# Substitutions in a minibinder against a P27 family phage terminase small subunit

The target is a bacterial phage terminase small subunit of the P27 family.

Target sequence: MNDIPTFNPEEIDAVDLPDGAVLYGTDMPTPSDYLSAKQRNGIPLGADEIYKETWGWLKQRNCETLVNSRLLESYSQAFTRYIQCEKAISQFGLLGKHPTSGGVIASPFVQMSNQFQKTANLLWYEIYDIVKENCTEVYEDYGEDMMENF

Starting binder: SLLDSEKDYEALKFSFEFADLLMYFYMGQDEGITLDEFKDEFEDLIDEYGFKDKDFLDDVIDYIEDNGVEDFIEEYLENKVDDFLEELKDSMKN

Here is the predicted structure of the unmutated complex.
Amino acid sequence: MNDIPTFNPEEIDAVDLPDGAVLYGTDMPTPSDYLSAKQRNGIPLGADEIYKETWGWLKQRNCETLVNSRLLESYSQAFTRYIQCEKAISQFGLLGKHPTSGGVIASPFVQMSNQFQKTANLLWYEIYDIVKENCTEVYEDYGEDMMENF
Amino acid sequence: SLLDSEKDYEALKFSFEFADLLMYFYMGQDEGITLDEFKDEFEDLIDEYGFKDKDFLDDVIDYIEDNGVEDFIEEYLENKVDDFLEELKDSMKN
Repeated sequence: MNDIPTFNPEEIDAVDLPDGAVLYGTDMPTPSDYLSAKQRNGIPLGADEIYKETWGWLKQRNCETLVNSRLLESYSQAFTRYIQCEKAISQFGLLGKHPTSGGVIASPFVQMSNQFQKTANLLWYEIYDIVKENCTEVYEDYGEDMMENF
Repeated sequence: SLLDSEKDYEALKFSFEFADLLMYFYMGQDEGITLDEFKDEFEDLIDEYGFKDKDFLDDVIDYIEDNGVEDFIEEYLENKVDDFLEELKDSMKN
């Protein structure tokens, strides 16, 4: 069970998450409209995609009914807000200008990014603890140390 | 745990929407919102969540008007999101 994924946006998308379309199924709880809300600039936030991918990860491990939808929703939001802040840092840099005074300030997105990353990690480890205590299999094709933990 | 109660869940949701307001106000003239738009949307957000005791939220608005949003953002970030969420939960109806 030591191979349970940790919070890493690229790792979640590329390595540990199954194809969401394969795992959505008819039994996935519908995420609230809040997750697919548009940002102020009209671009979709995208938290619903993280929700679907995380639910699929849980489904693969037979834990999807043990994690309530509010925990999944909150994790998905916190993770997406972290990414949103990182995009703003990429656009504006680590130092910025105050919108009214024009003086040099530290970018507030750096500290917001740290706070959302902390929140996402705390919520992820709540999900992870449920999986760690209840997972019957991690991957069907490995059949190794994880089968021995039954 | 961040989600022990309904108030915890609602406060966290509020904090995500409030972060959007701060982000777009910081972006300012080019891509963001004006101070007047920020105040209006903040008051709408407060009303959406149904706060009964508005003294804390009025103090936040007064602080922003007196000191500016940059000082508020620094205070908010120095107090950490968790501390802000606790104060917010104390002001909620639920």

All structures and binding outcomes here are computational predictions, and none comes from an experiment.

## 1. E78A

E78A, in binder helix 4, is predicted to stabilize the complex and becomes the baseline. Glu78 has no persistent target contact, and alanine only grazes the target's Gln115. Elsewhere, binder Glu70 gains packing on target Pro108, while binder Met23 and Leu77 lose it on target Gln84 and Gln111. These shifts offer no clear explanation, though alanine's preference for helices may help.

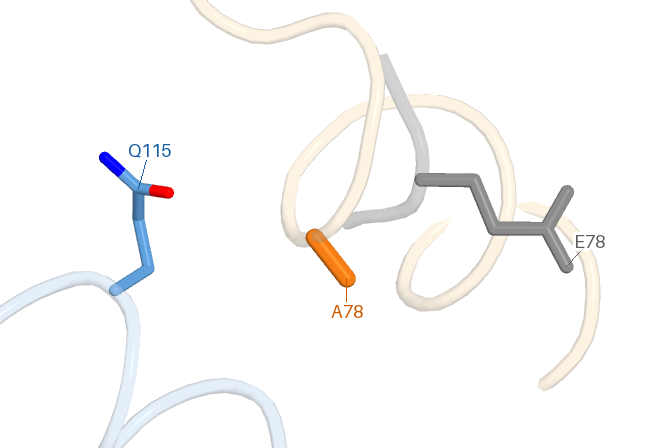
E78A near target Gln115, with the old binder overlaid on the new pose, the old side chain gray, the new one orange and target residues blue. Dashes in these pictures mark polar contacts in a single prediction; the description keeps to bonds found in a majority of the models.

## 2. Q29R, F56K and E86D

Together, Q29R, F56K and E86D, in binder helices 1, 3 and 4, are expected to reduce affinity sharply, so the baseline stays. Position 29 loses a glancing contact with target Pro99, and binder Val81 leaves target Gln115. Positions 56 and 86 engage the target in neither design. Replacing phenylalanine with charged lysine might disturb the binder's fold, but no substitution is isolated.

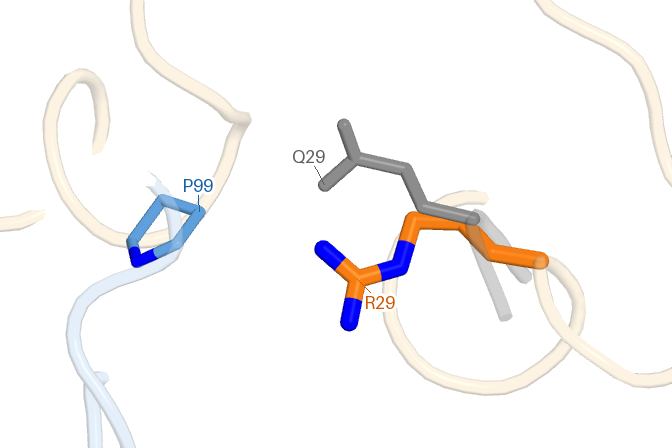
Q29R beside target Pro99.

## 3. V81Y

V81Y, in binder helix 4, is predicted to boost binding greatly and is carried forward. Valine and tyrosine both pack against the target's Gln115, so the gain probably comes from the quality of that contact. A broad ring can cover more of a glutamine side chain, and tyrosine also suits a helix better than valine does.

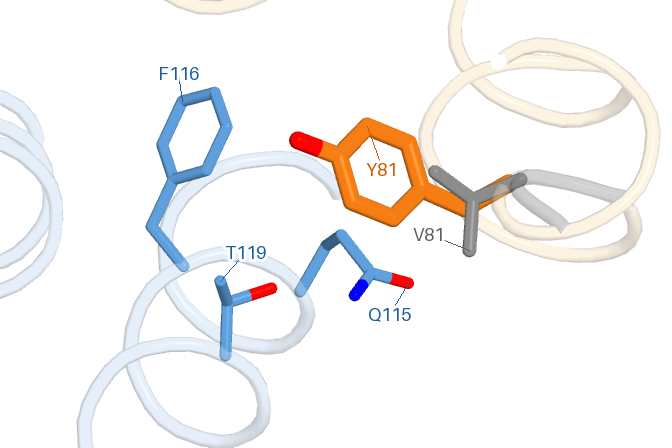
V81Y with target Gln115, Phe116 and Thr119.

## 4. L2R, K13I and F16L

The variant combining L2R, K13I and F16L is far less likely to bind, by the model, and is set aside. In the binder's N-terminal loop, Leu2 packs on target Leu122 and Leu123 and makes a backbone hydrogen bond to Glu126; arginine merely brushes Leu122 and Glu126. In helix 1, Ile13 keeps target Tyr34 and adds Ser74 and Gln77. Leu16 retains most of phenylalanine's partners and gains a backbone hydrogen bond to target Arg81, but loses Thr119.

Binder Tyr9 also loses its hydrogen bond to target Glu73. Poorer hydrophobic packing at positions 2 and 16 is a plausible cause, though the effects cannot be separated.

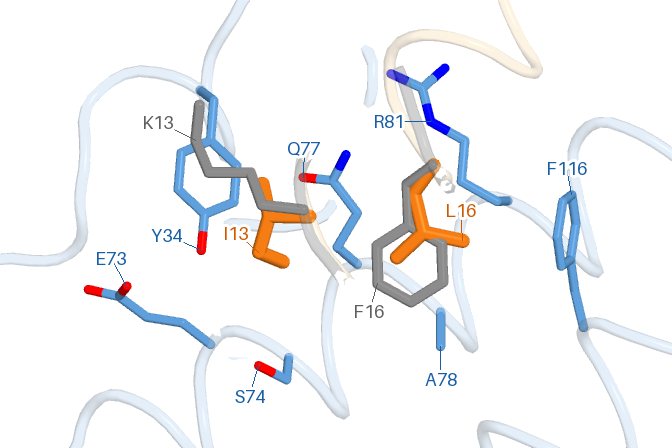
F16L and K13I among target Tyr34, Glu73, Ser74, Gln77, Ala78, Arg81 and Phe116.

## 5. K13R

K13R, in binder helix 1, is predicted to be tolerated, without displacing the baseline. Both long, positive side chains lie against target Tyr34. A new hydrogen bond from binder Tyr9 to that same tyrosine brings no evident benefit.

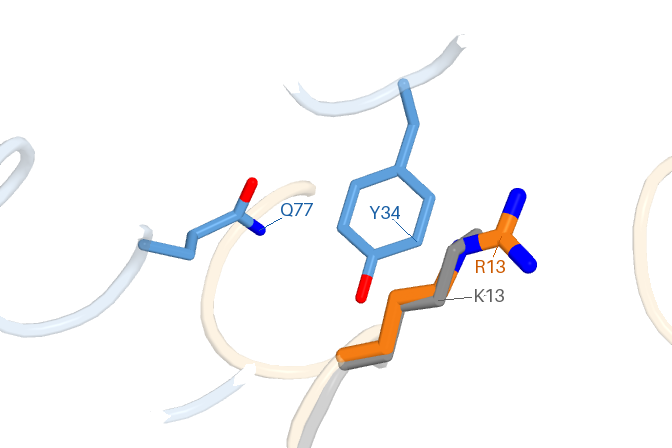
K13R near target Tyr34 and Gln77.

## 6. Y76L

Y76L, in binder helix 4, is predicted to destabilize the complex severely and is not kept. Neither side chain holds a target contact, and binder Glu6 and Tyr9 actually gain interactions with target Arg70. The contacts do not explain the loss. Tyr76 may help position its helix within this particular baseline.

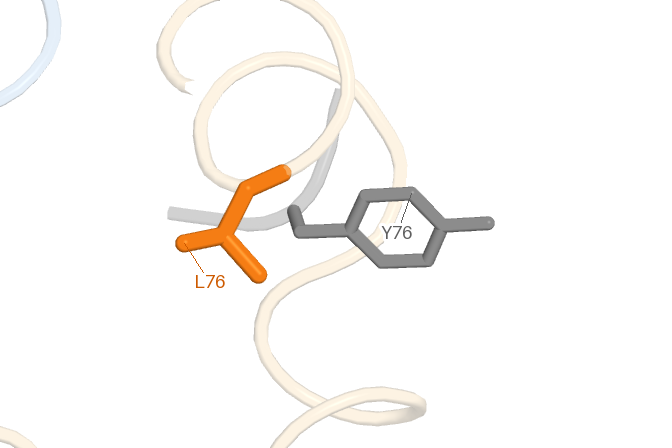
Y76L, with no target residue close enough to draw.

## 7. Y26G

Y26G, in binder helix 1, is predicted to diminish binding and is dropped. The tyrosine ring packs on target Pro108 and Phe109, and glycine reaches neither. Binder Met27 also loses target Phe109. Uncovering this hydrophobic patch probably accounts for the cost, perhaps compounded by glycine loosening the helix.

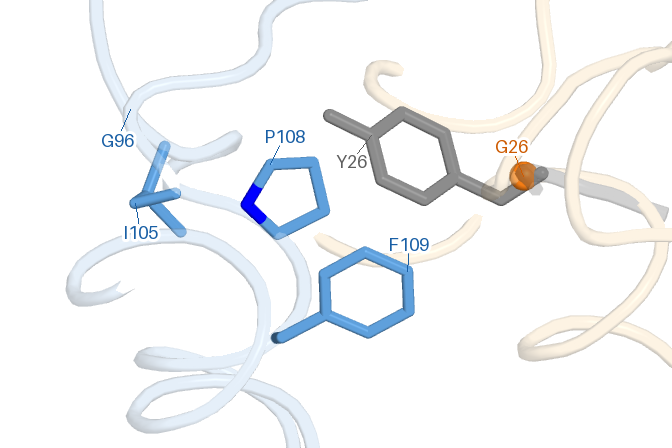
Y26G facing target Gly96, Ile105, Pro108 and Phe109.

## 8. E17Q

With E17Q, in binder helix 1, expected affinity is essentially unchanged, and the baseline stands. Glutamate packs on target Tyr34, while glutamine has no lasting contact. Neither that packing nor the negative charge seems to contribute much.

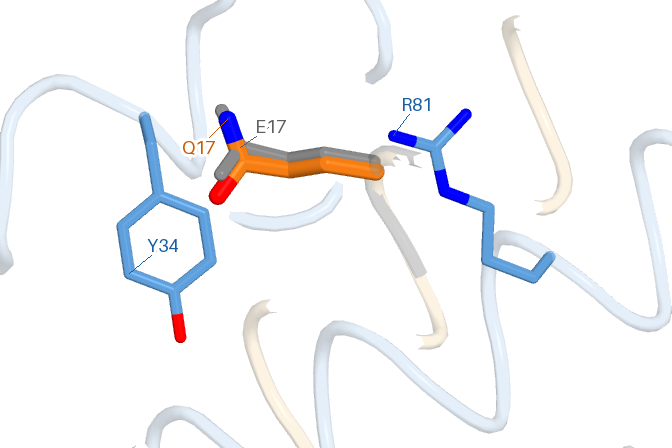
E17Q near target Tyr34 and Arg81.

## 9. L77G

L77G, in binder helix 4, is predicted to be damaging, so leucine stays. Leu77 packs against target Met112, whereas glycine only skims Gln111, Met112 and Gln115. The methionine appears to need a substantial nonpolar partner, and glycine may weaken the helix too.

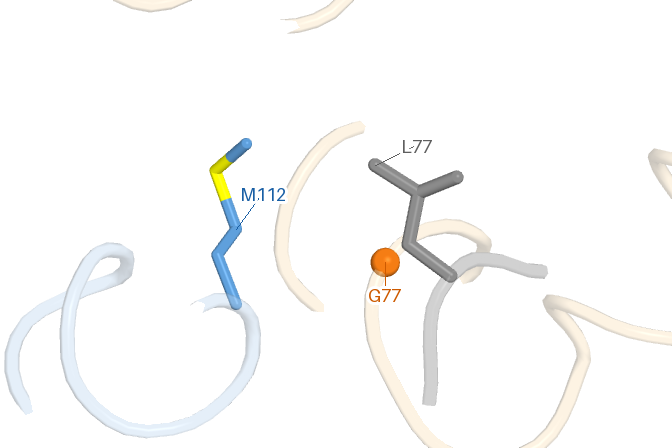
L77G opposite target Met112.

## 10. E17L

E17L leaves the binder about as likely to bind, by the model, and is not adopted. Leucine preserves glutamate's packing on target Tyr34. With acidic, neutral polar and hydrophobic residues all faring alike, this helix 1 position looks permissive.

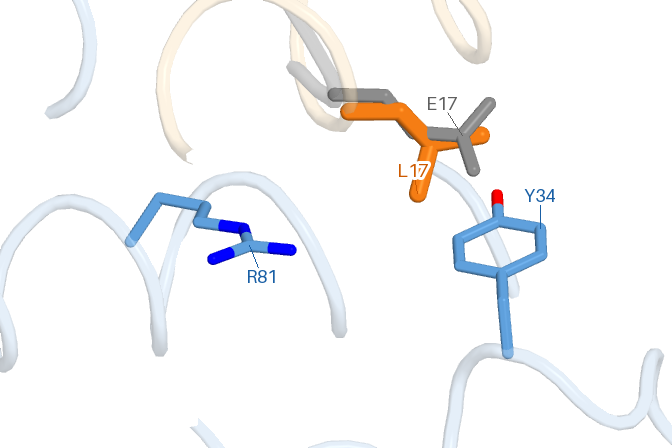
E17L near target Tyr34 and Arg81.

## 11. M27E, Y76L and L77Y

Combining M27E in binder helix 1 with Y76L and L77Y in helix 4 is expected to enhance affinity, and all three enter the baseline. Where Leu77 packs only on target Met112, tyrosine spreads across Gln111, Met112, Gln115 and Phe116. Glu27 keeps target Phe109 but gives up Phe92, and position 76 remains off the interface. Binder Asp20 gains packing on target Gln39 and a hydrogen bond to the Arg40 backbone.

The wider reach of Tyr77 is an appealing explanation, but it is not tested alone. Y76L is heavily penalized by itself, so its effect either depends on its neighbors or is outweighed here.

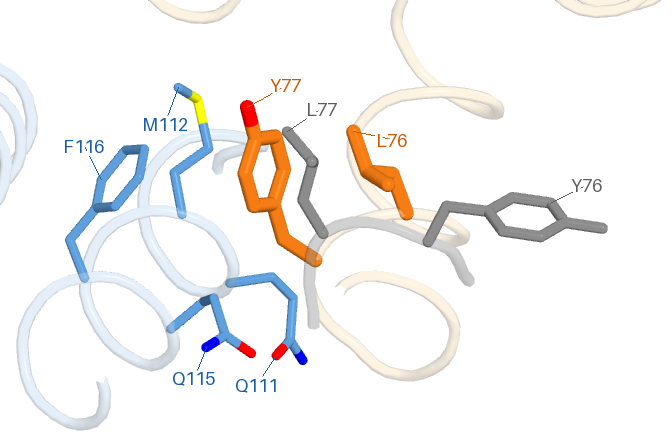
L77Y and Y76L with target Gln111, Met112, Gln115 and Phe116.

## 12. S1N

S1N, at the binder's N-terminus, is predicted to be neutral, and serine is retained. Its hydrogen bond to target Glu126 gives way to packing by asparagine, while binder Leu3 gains a backbone hydrogen bond to that glutamate. One interaction may simply compensate for the other.

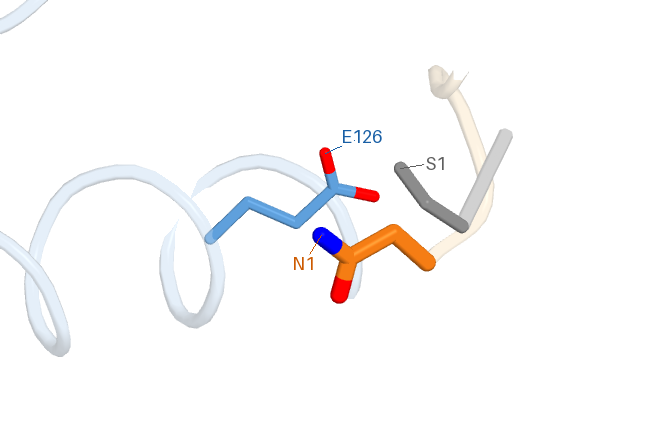
S1N beside target Glu126.

## 13. E27K

E27K, in binder helix 1, makes little difference to predicted binding and is not taken up. Lysine keeps target Phe109 and recovers Phe92, while binder Phe16 loses target Ser74. Tolerance of the charge reversal suggests that these rings mainly meet the side chain's aliphatic stem.

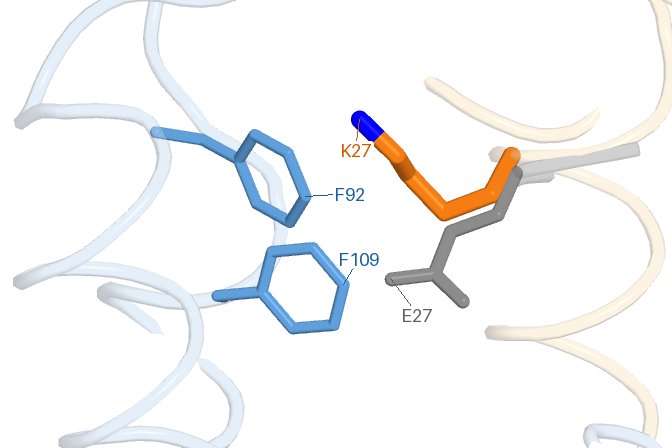
E27K against target Phe92 and Phe109.

## 14. E41Y

E41Y, in binder helix 2, is predicted to be tolerated, with no change of baseline. The salt bridge to target Arg40 disappears, and tyrosine makes only fleeting contact. That ion pair seems to be worth little, perhaps because water competes for both charges.

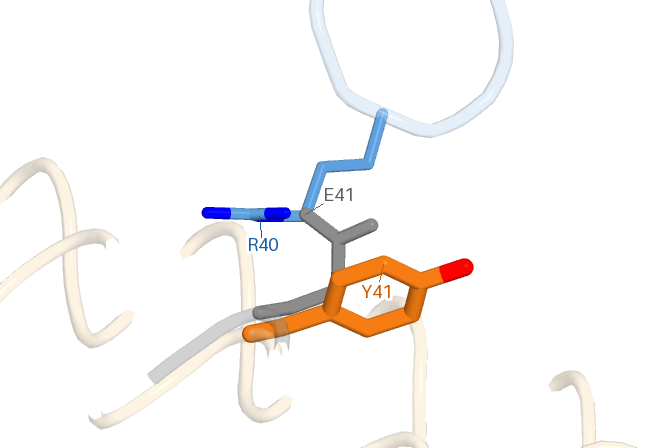
E41Y near target Arg40.

## 15. L2F

Expected affinity holds steady with L2F, and the baseline keeps leucine in its N-terminal loop. Phenylalanine stays on target Leu123, trades Leu122 for Thr119 and makes a backbone hydrogen bond to Glu126. This largely nonpolar surface appears to accept either hydrophobic shape.

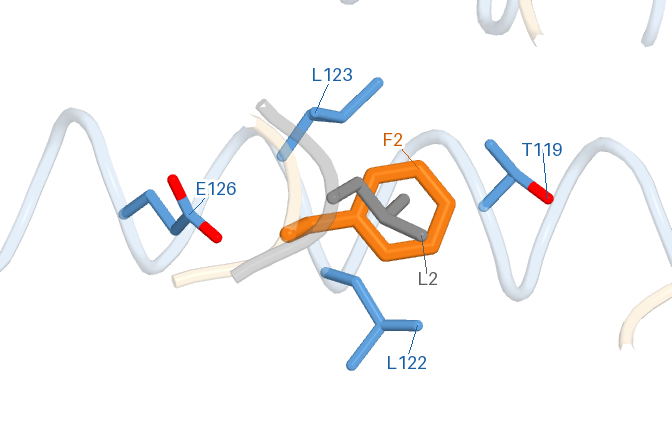
L2F with target Thr119, Leu122, Leu123 and Glu126.

## 16. E41A

E41A, in binder helix 2, is predicted to leave the complex about as stable, so glutamate remains. Alanine hardly reaches target Arg40, while binder Asp20 and Tyr24 gain packing on target Arg81 and Asn41. As with tyrosine, the salt bridge looks dispensable.

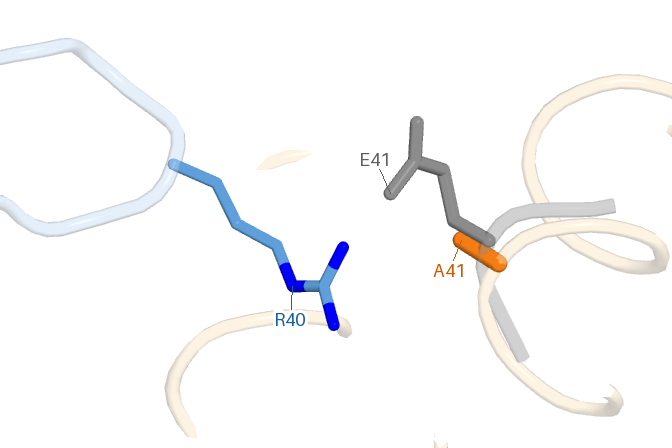
E41A near target Arg40.

## 17. K13I, F16T and L21E

K13I, F16T and L21E, all in binder helix 1, are together predicted to be severely damaging and are discarded. In the baseline, Lys13 packs on target Tyr34, Phe16 on Ser74, Gln77, Ala78 and Phe116, and Leu21 on Arg40. The variant cannot be placed reliably on the target, so its contacts are unknown. Losing the ring at position 16 could be responsible, but both variants that remove it also carry K13I and another substitution.

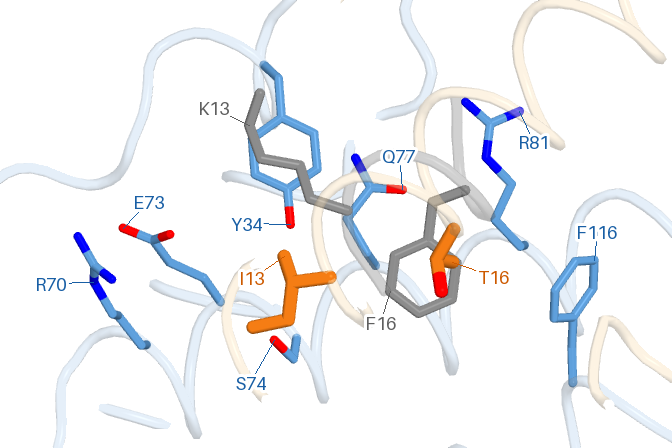
F16T and K13I overlaid on the earlier design's pose, near target Tyr34, Arg70, Glu73, Ser74, Gln77, Arg81 and Phe116.

## What the target wants from a binder

The best design is variant 11, carrying M27E, Y76L, L77Y, E78A and V81Y. It is predicted to bind far better than the starting binder, with a confidently modelled interface.

Final binder: SLLDSEKDYEALKFSFEFADLLMYFYEGQDEGITLDEFKDEFEDLIDEYGFKDKDFLDDVIDYIEDNGVEDFIEELYANKYDDFLEELKDSMKN

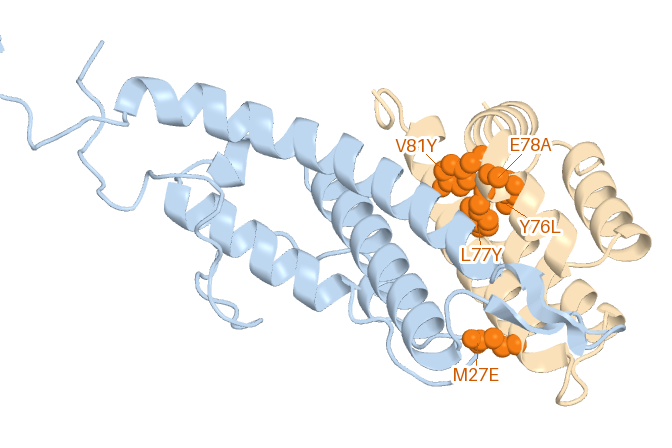
The final complex, with the target pale blue, the binder pale orange and side chains that differ from the start as orange spheres.

The predictions favor large, preferably aromatic side chains along the target's Pro108 to Phe116 stretch. The clearest evidence is for binder Tyr81 on target Gln115, binder Tyr26 on target Pro108 and Phe109, and a bulky residue at position 77 on target Met112. Alanine is preferred to glutamate at position 78.

With less direct support, they favor keeping binder Phe16 against target Ala78 and Phe116, and leucine or phenylalanine at position 2 on target Leu123. Binder Glu6 pairs with target Arg70, and binder Asp20 with target Arg40 and Arg81, although neither acid is varied.

Binder positions 1, 17, 27 and 41 accept the alternatives tried, and position 13 accepts either lysine or arginine. The predictions argue against glycine at positions 26 and 77, and against the combinations that replace Phe16 or Phe56. They also call for care away from the interface, since Y76L shows that a residue with no target contact can strongly affect modelled binding.